Scientist: How does a binder grip a helical surface where acidic side chains crowd beside greasy ones? That is the problem posed by this DUF2018 domain-containing protein from Campylobacter.

The target sequence is: MDLQIQKCIDLLNRYKDELTYEQYKQNLSIIGNSAIEGMYLDEEDIFDLIRIDRGEDSEDIMNEKLRAWGVK

The starting binder, a nanobody, is: EVQLVESGGGLVQPGGSLRLSCAASGVTSSNNDMGWFRQAPGKGREFVATHLRFIGRPRTNYADSVKGRFTISRDNAGNSVYLQMNSLRAEDTAVYYCLFYRRGGLPEPESYEYWGQGTQVTVSS

Computed backbone of the complex, before any changes:
């Protein structure tokens, strides 16, 4: 088992009680599919998934990252 | 320590194409983003293109002035970024800089910016 994948799953599980079953399963699928493609998620990615599950707009989260680049 | 090596600059006629490359070494994680800025004579450094990773998926953004003409891409390992520049114009003349941005978060809260030395692109007939 890849240690980075397990770290992501462990972090996601800390928030499992806040998620619907469908949200949790989808987040697991995203973690797994990204790893198959060779793109391992990190802790920031897991927190972003939780923010989206809480109802935040993914475009707003993306705009925060672009603002750090100095892109407007 | 991340080090960046840019290449691919040069002299080209209007309407021509160039492909810039930036190779990052000393990278210890995949938790990073890369992109391109440029600085024309007498002007400030301006954003050109970025290749961000958002929840395992690439997201690209371009300055309006290059949209549709420039394409940013990244190799499978994620340590090199490329800028394909098509339909070049005189106003694209600048020193192009590669930026490597390590995202802040857990376990390291601070973000880090690394800039390349720059590569000159000159569009002139």
């Amino acid at each position: 088992m890849d240690l980075q994948i397990q770290k992501c799953i462990d972090l996601l599980n800390r928030y499992k009680d806040e998620l619907t079953y469908e949200q949790y399963k989808q987040n697991l699928s995203i973690i797994g599919n990204s790893a198959i493609e060779g793109m391992y998620l990190d802790e920031e990615d897991i927190f972003d998934l939780i923010r989206i599950d809480r109802g935040e707009d993914s475009e707003d989260i993306m705009n925060e990252k672009l603002r750090a680049w100095g892109v407007k | 320590e991340v080090q960046l090596v840019e290449s691919g600059g040069g002299l080209v006629q209007p309407g021509g194409s160039l492909r810039l490359s930036c190779a990052a070494s000393g990278v210890t994680s995949s938790n990073n983003d890369m992109g391109w800025f440029r600085q024309a004579p007498g002007k400030g450094r301006e954003f050109v293109a970025t290749h961000l990773r958002f929840i395992g998926r690439p997201r690209t953004n371009y300055a309006d002035s290059v949209k549709g003409r420039f394409t940013i891409s990244r190799d499978n390992a994620g340590n090199s970024v490329y800028l394909q520049m098509n339909s070049l114009r005189a106003e694209d003349t600048a020193v192009y800089y590669c930026l490597f941005y390590r995202r802040g978060g857990l376990p390291e809260p601070e973000s880090y910016e690394y800039w390349g030395q720059g590569t000159q692109v000159t569009v002139s007939s």

Colleague: It has to accommodate the charges while covering the hydrocarbon. The structures and binding effects here are all computed, not measured. Numbering runs sequentially along each chain, not by an antibody scheme, and each mutation is made on the best binder so far, the working design.

Scientist: In the first trial, does binding go down with glutamate in place of Gly56, in CDR2?

Colleague: Yes, predicted binding goes down. Gly56 sits near the target's Asp45, whereas glutamate only grazes target Ile30, and the binder's Ile55 loses its backbone hydrogen bond to Asp45. Added bulk and negative charge probably disturb the loop.

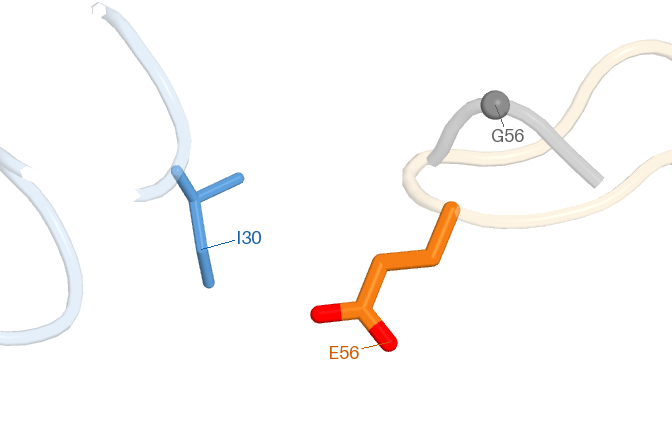
Glutamate in place of Gly56 near target Ile30, with the old side chain gray, the new orange and target residues blue. The close-ups each come from a single predicted structure, whose polar contacts are dashed; a bond that most other predictions lack is treated as absent in the text.

Scientist: Is it bad news to put arginine in place of both Tyr101 and Gly104, and threonine in place of Gly105, in CDR3?

Colleague: No, it's predicted to be good news, and this becomes the working design. Position 101 trades packing on target Trp69 for a salt bridge with Glu44. Arg104 makes a backbone hydrogen bond to that glutamate and lies against target Phe47, while Thr105 meets Glu43. Positive charge plausibly suits this acidic stretch, though no single mutation can claim the credit.

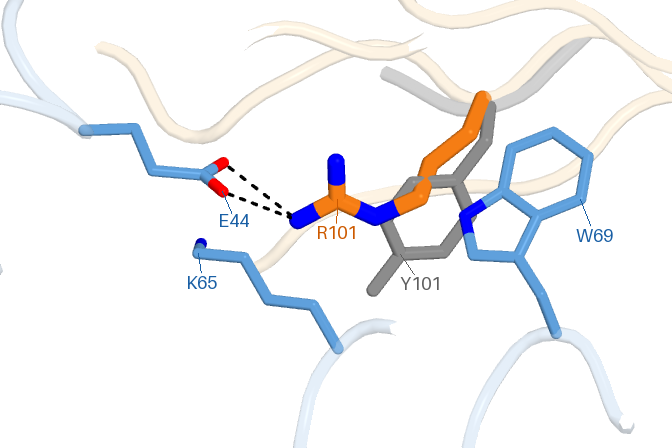
Arginine in place of Tyr101, with target Glu44, Lys65 and Trp69.

Scientist: Do tyrosine in place of Leu52 and glycine in place of Arg103 improve binding?

Colleague: No, predicted binding stays about the same, so we keep the working design. Position 52 moves from target Met62 and Trp69 to Leu66. Arg103's salt bridges to target Asp42, Glu44 and Asp45 vanish, as does Arg101's, while binder Asn31 gains a hydrogen bond. The contacts don't explain why this costs so little.

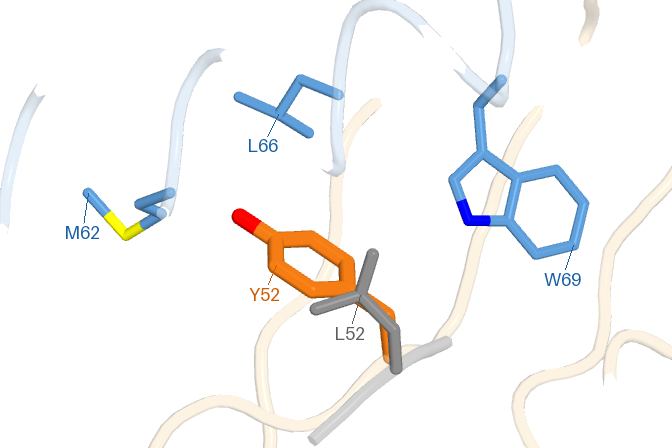
Tyrosine in place of Leu52, with target Met62, Leu66 and Trp69.

Scientist: Sort serine in place of Arg53 with glycine in place of Phe54: stronger, weaker or no change?

Colleague: Much weaker, by prediction, with no reliable bound arrangement. Arg53 only brushes the target, but Phe54 nestles among its Asp48, Ser58, Ile61, Met62 and Lys65. Losing that ring is the likelier cause.

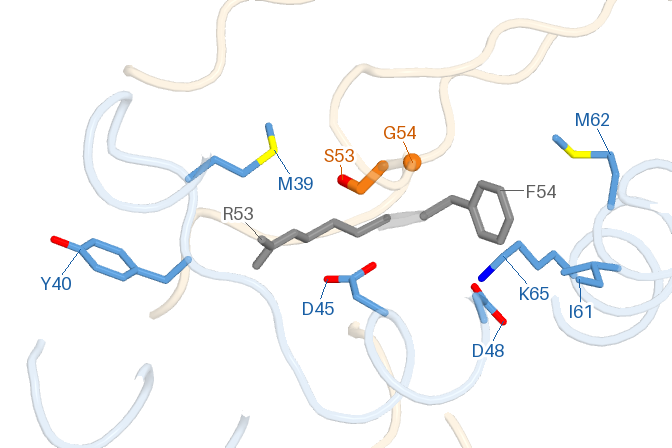
Glycine in place of Phe54 and serine in place of Arg53, with target residues including Tyr40, Asp48 and Met62.

Scientist: Does phenylalanine in place of Glu113 make a weaker binder?

Colleague: Not weaker; predicted stronger, in fact, and we carry it forward. This CDR3 glutamate has no lasting contact, while the ring rests against target Ala68 and Trp69. It probably helps by covering hydrophobic surface, and perhaps by removing a negative charge near an acidic target.

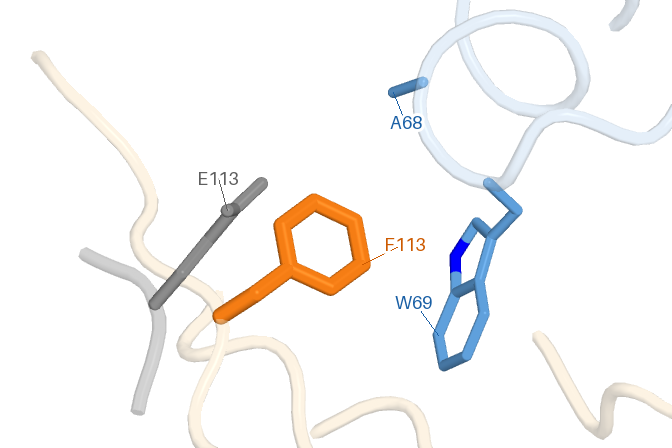
Phenylalanine in place of Glu113, with target Ala68 and Trp69.

Scientist: Does binding fall with lysine in place of Thr50, leucine in place of Ile55 and glutamine in place of Arg59?

Colleague: Yes, it falls sharply in the prediction. Lysine brings a charge against the target's hydrophobic Leu66 and Trp69, and Leu55 keeps target Leu49 but loses Asp48. Gln59 still touches Met62. Burying lysine may be costly, but the trial doesn't isolate it.

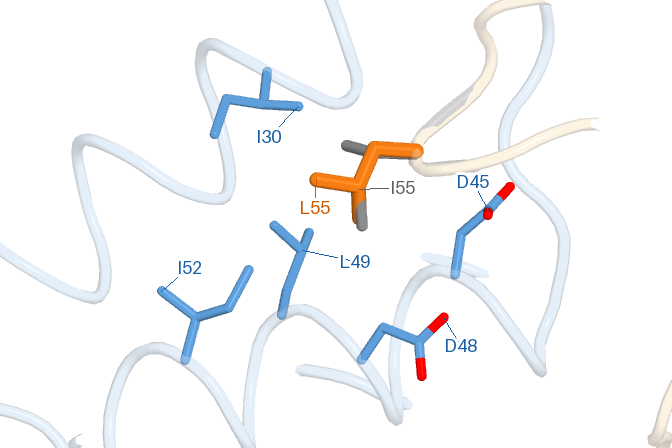
Leucine in place of Ile55, with target residues including Asp45, Asp48 and Leu49.

Scientist: Are asparagine in place of Arg101 and tyrosine in place of Arg103 bad news?

Colleague: Yes, very bad news for predicted binding. Both give up their salt bridges to the target's acidic stretch. Asn101 settles on target Trp69, Tyr103 turns to Glu64 and Lys65, and binder residues 104 and 106 lose backbone hydrogen bonds. CDR3 seems to lose its hold.

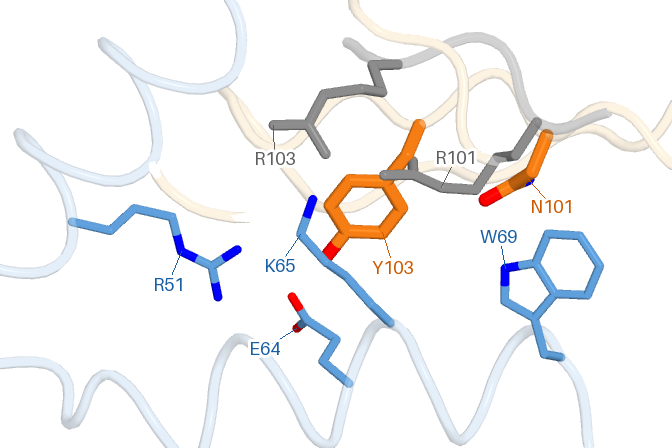
Tyrosine in place of Arg103 and asparagine in place of Arg101, with target Arg51, Glu64, Lys65 and Trp69.

Scientist: Does isoleucine in place of Leu106 bind better?

Colleague: No, modelled binding is about the same, and leucine stays. Both isomers touch target Glu43 and Phe47 and keep a backbone hydrogen bond to Glu43. Isoleucine also reaches Leu11, without evident benefit.

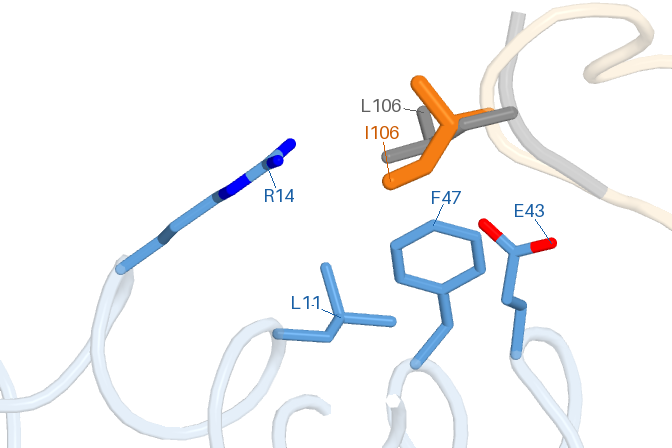
Isoleucine in place of Leu106, with target Leu11, Arg14, Glu43 and Phe47.

Scientist: Which bin takes lysine in place of Arg53 with valine in place of Ile55: stronger, weaker or unchanged?

Colleague: A weaker binder, as predicted. Lysine keeps arginine's hydrogen bond to the backbone of target Tyr40 and adds a salt bridge to Asp42. The shorter valine loses target Asp48, so poorer packing may outweigh the new charge pair.

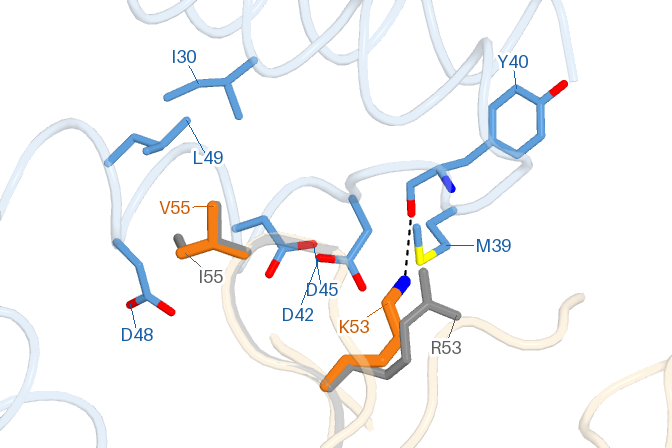
Valine in place of Ile55 and lysine in place of Arg53, with target residues including Tyr40, Asp42 and Asp48.

Scientist: Does proline in place of Phe54 weaken the binder?

Colleague: Yes, it's predicted to be far weaker. Of the ring's target partners, only Met62 remains. This mutation stands alone, so it supports the idea that a large side chain anchors CDR2 here, though proline may also distort the backbone.

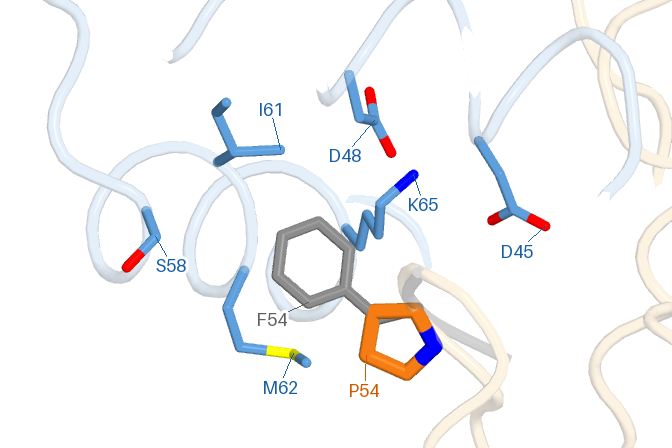
Proline in place of Phe54, with target residues including Asp48, Ile61, Met62 and Lys65.

Scientist: Does binding drop with histidine in place of Gly35 and leucine in place of Ile55?

Colleague: Yes, computed binding drops. Leu55 exchanges target Asp48 for Ile52. His35, in CDR1, makes little contact itself, but the binder's Thr50 and Leu99 come off target Trp69, and its Phe47 leaves Val71. Histidine may crowd that hydrophobic patch.

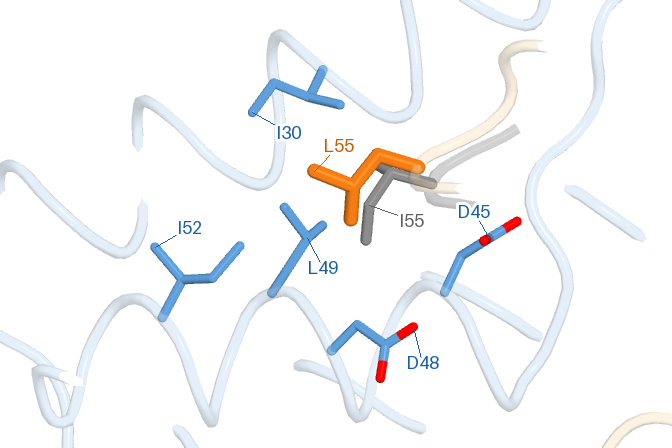
Leucine in place of Ile55, with target residues including Asp48, Leu49 and Ile52.

Scientist: Is it bad news to have proline in place of Leu52, glycine in place of Arg104 and phenylalanine in place of Leu106?

Colleague: Yes, the prediction is much worse. Pro52 loses target Trp69, and Gly104 loses the backbone hydrogen bond to Glu44. Phe106 reaches target Leu11 and Arg14, but that apparently cannot offset changes to both loops.

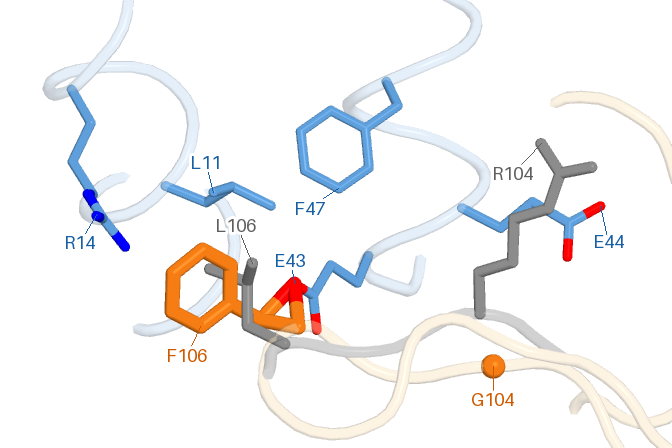
Phenylalanine in place of Leu106 and glycine in place of Arg104, with target residues including Leu11, Glu44 and Phe47.

Scientist: Do valine in place of Thr50 and threonine in place of Arg53 improve binding?

Colleague: Yes, predicted binding goes up, giving a new working design. Valine stays against target Trp69, with a methyl replacing threonine's hydroxyl, which plausibly suits a nonpolar neighbor. Thr53 gives up the hydrogen bond to target Tyr40, and the binder's framework Asn61 reaches Val71. Either mutation could be responsible.

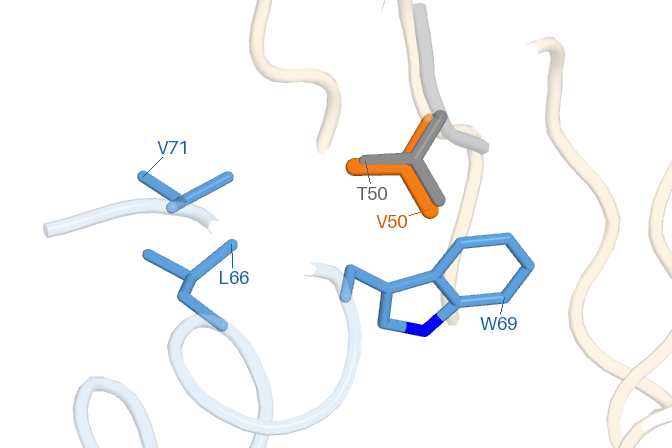
Valine in place of Thr50, with target Leu66, Trp69 and Val71.

Scientist: Stronger, weaker or unchanged: threonine in place of Ile55, proline in place of Arg103 and tyrosine in place of Arg104?

Colleague: Far weaker, the prediction says. Thr55 loses target Asp48, and Pro103 cannot form salt bridges, although Tyr104 keeps a backbone hydrogen bond to target Glu44. Removing two positive charges while making position 55 polar may be too much together.

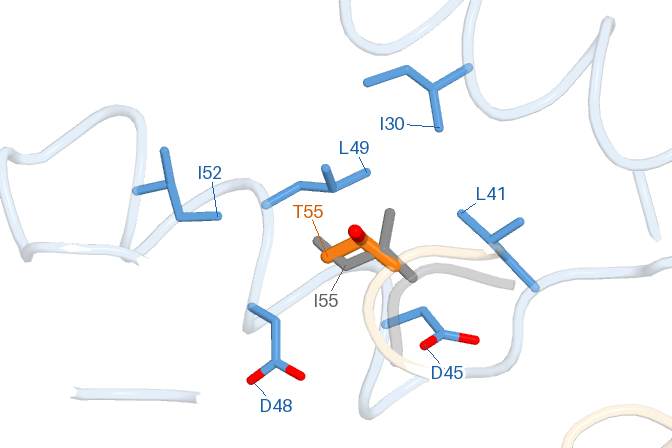
Threonine in place of Ile55, with target residues including Asp45, Asp48 and Leu49.

Scientist: Does asparagine in place of Gly56 make a weaker binder?

Colleague: Yes, a weaker one in the model. Asparagine gains a hydrogen bond to target Ser34 but loses glycine's backbone bond to Asp45. Even without a charge, a side chain this size seems to shift the loop.

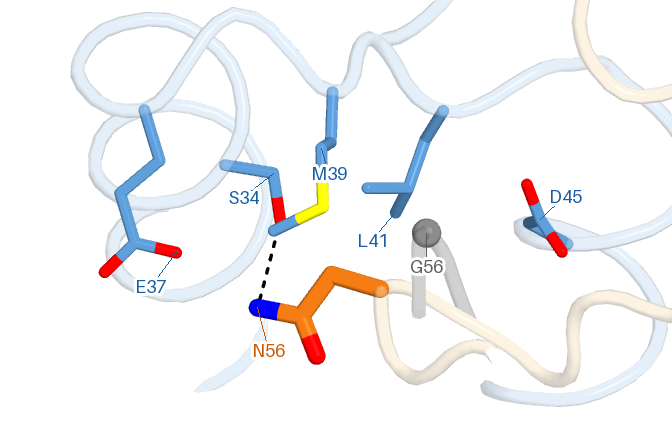
Asparagine in place of Gly56, with target residues including Ser34 and Asp45.

Scientist: Does binding go down with tyrosine in place of Gly56 and isoleucine in place of Arg57?

Colleague: Yes, predicted binding goes far down. Tyrosine keeps the backbone bond to target Asp45 and presses against Ile30, Ser34, Met39 and Leu41, while position 57 loses its faint contact with Met39. The added contacts don't explain the loss; crowding or the missing positive charge might.

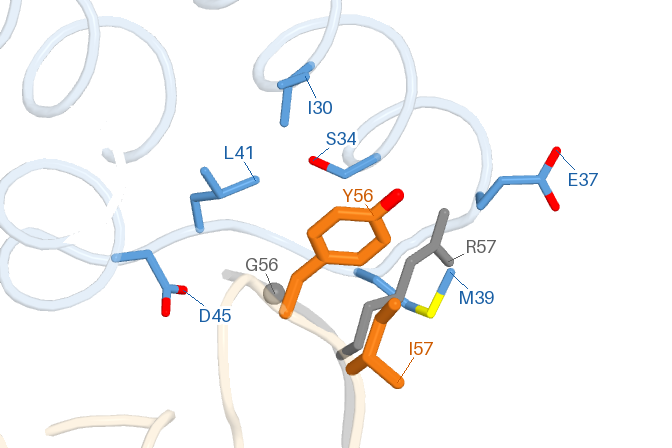
Tyrosine in place of Gly56 and isoleucine in place of Arg57, with target residues including Ile30, Ser34 and Met39.

Scientist: Are alanine in place of Gly56 and isoleucine in place of Leu106 bad news?

Colleague: Neither good nor bad in the prediction, so neither is kept. Alanine preserves the backbone bond to target Asp45 and fits against Met39, Tyr40 and Leu41, suggesting room for a methyl. Ile106 keeps target Leu11 but lets go of Arg14 and Phe47. Binder Ile55 also loses Asp48, so that contact alone cannot be decisive.

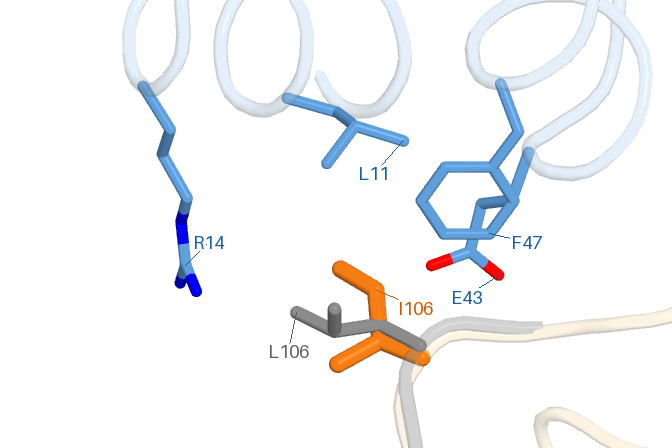
Isoleucine in place of Leu106, with target Leu11, Arg14, Glu43 and Phe47.

Scientist: Do threonine in place of Asn31, alanine in place of Val50 and valine in place of Leu52 bind better?

Colleague: No, they're predicted to bind much worse. Thr31 loses a hydrogen bond to the backbone of target Tyr40. Ala50 still touches target Trp69, and Val52 shifts from Met62 to Leu66 and Trp69. Shrinking both side chains may loosen the packing.

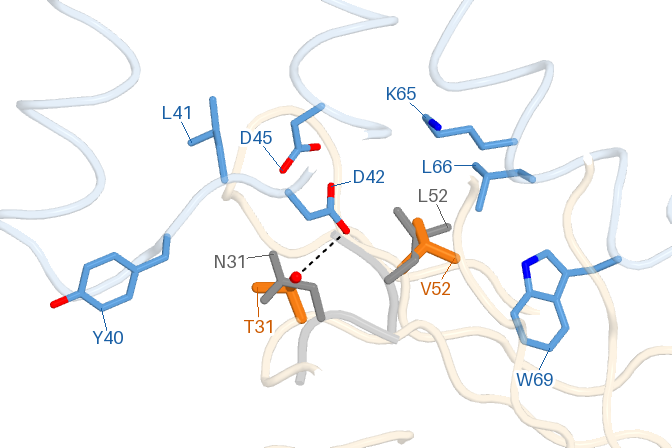
Valine in place of Leu52 and threonine in place of Asn31, with target residues including Tyr40, Leu66 and Trp69.

Scientist: Which bin for tyrosine in place of Leu52 with phenylalanine in place of Leu99?

Colleague: Much weaker, by prediction. Tyr52 leaves target Met62 for Leu66 and Trp69, Phe99 stays on Trp69, and binder Asn61 loses Val71. Tyr52 is tolerated in the earlier pairing, so Phe99, or the two rings together, may overfill the space.

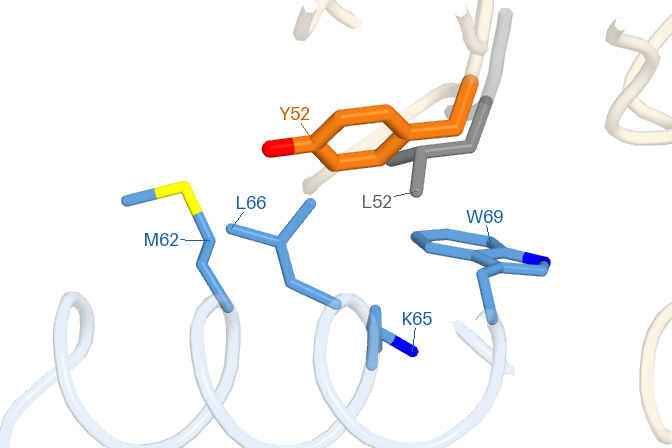
Tyrosine in place of Leu52, with target Met62, Lys65, Leu66 and Trp69.

Scientist: Which design comes out best overall?

Colleague: The one carrying Val50, Thr53, Arg101, Arg104, Thr105 and Phe113. It has a confidently modelled interface and is predicted to bind far better than the start.

Its sequence is: EVQLVESGGGLVQPGGSLRLSCAASGVTSSNNDMGWFRQAPGKGREFVAVHLTFIGRPRTNYADSVKGRFTISRDNAGNSVYLQMNSLRAEDTAVYYCLFRRRRTLPEPESYFYWGQGTQVTVSS

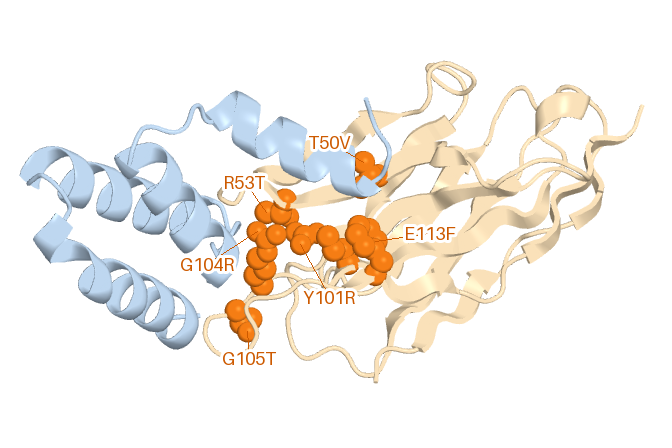
The final complex, target pale blue and binder pale orange, with side chains that differ from the start as orange spheres.

Scientist: So what does this target want from a binder?

Colleague: The predictions favor an arginine-rich CDR3, at binder positions 101, 103 and 104, facing target Asp42, Glu44 and Asp45, with leucine or isoleucine at 106. In CDR2 they favor the large Phe54 ring, Ile55, and glycine or alanine at 56, with the backbone bonded to target Asp45. Around target Trp69 they favor snug nonpolar packing from Val50, Leu99 and Phe113, with Leu52 on nearby Met62.

They argue against shrinking Phe54 or enlarging position 56 beyond alanine. Less certainly, since these mutations come in combinations, they discourage replacing Ile55, removing CDR3 arginines in pairs, and burying charge or excess bulk against the target's tryptophan.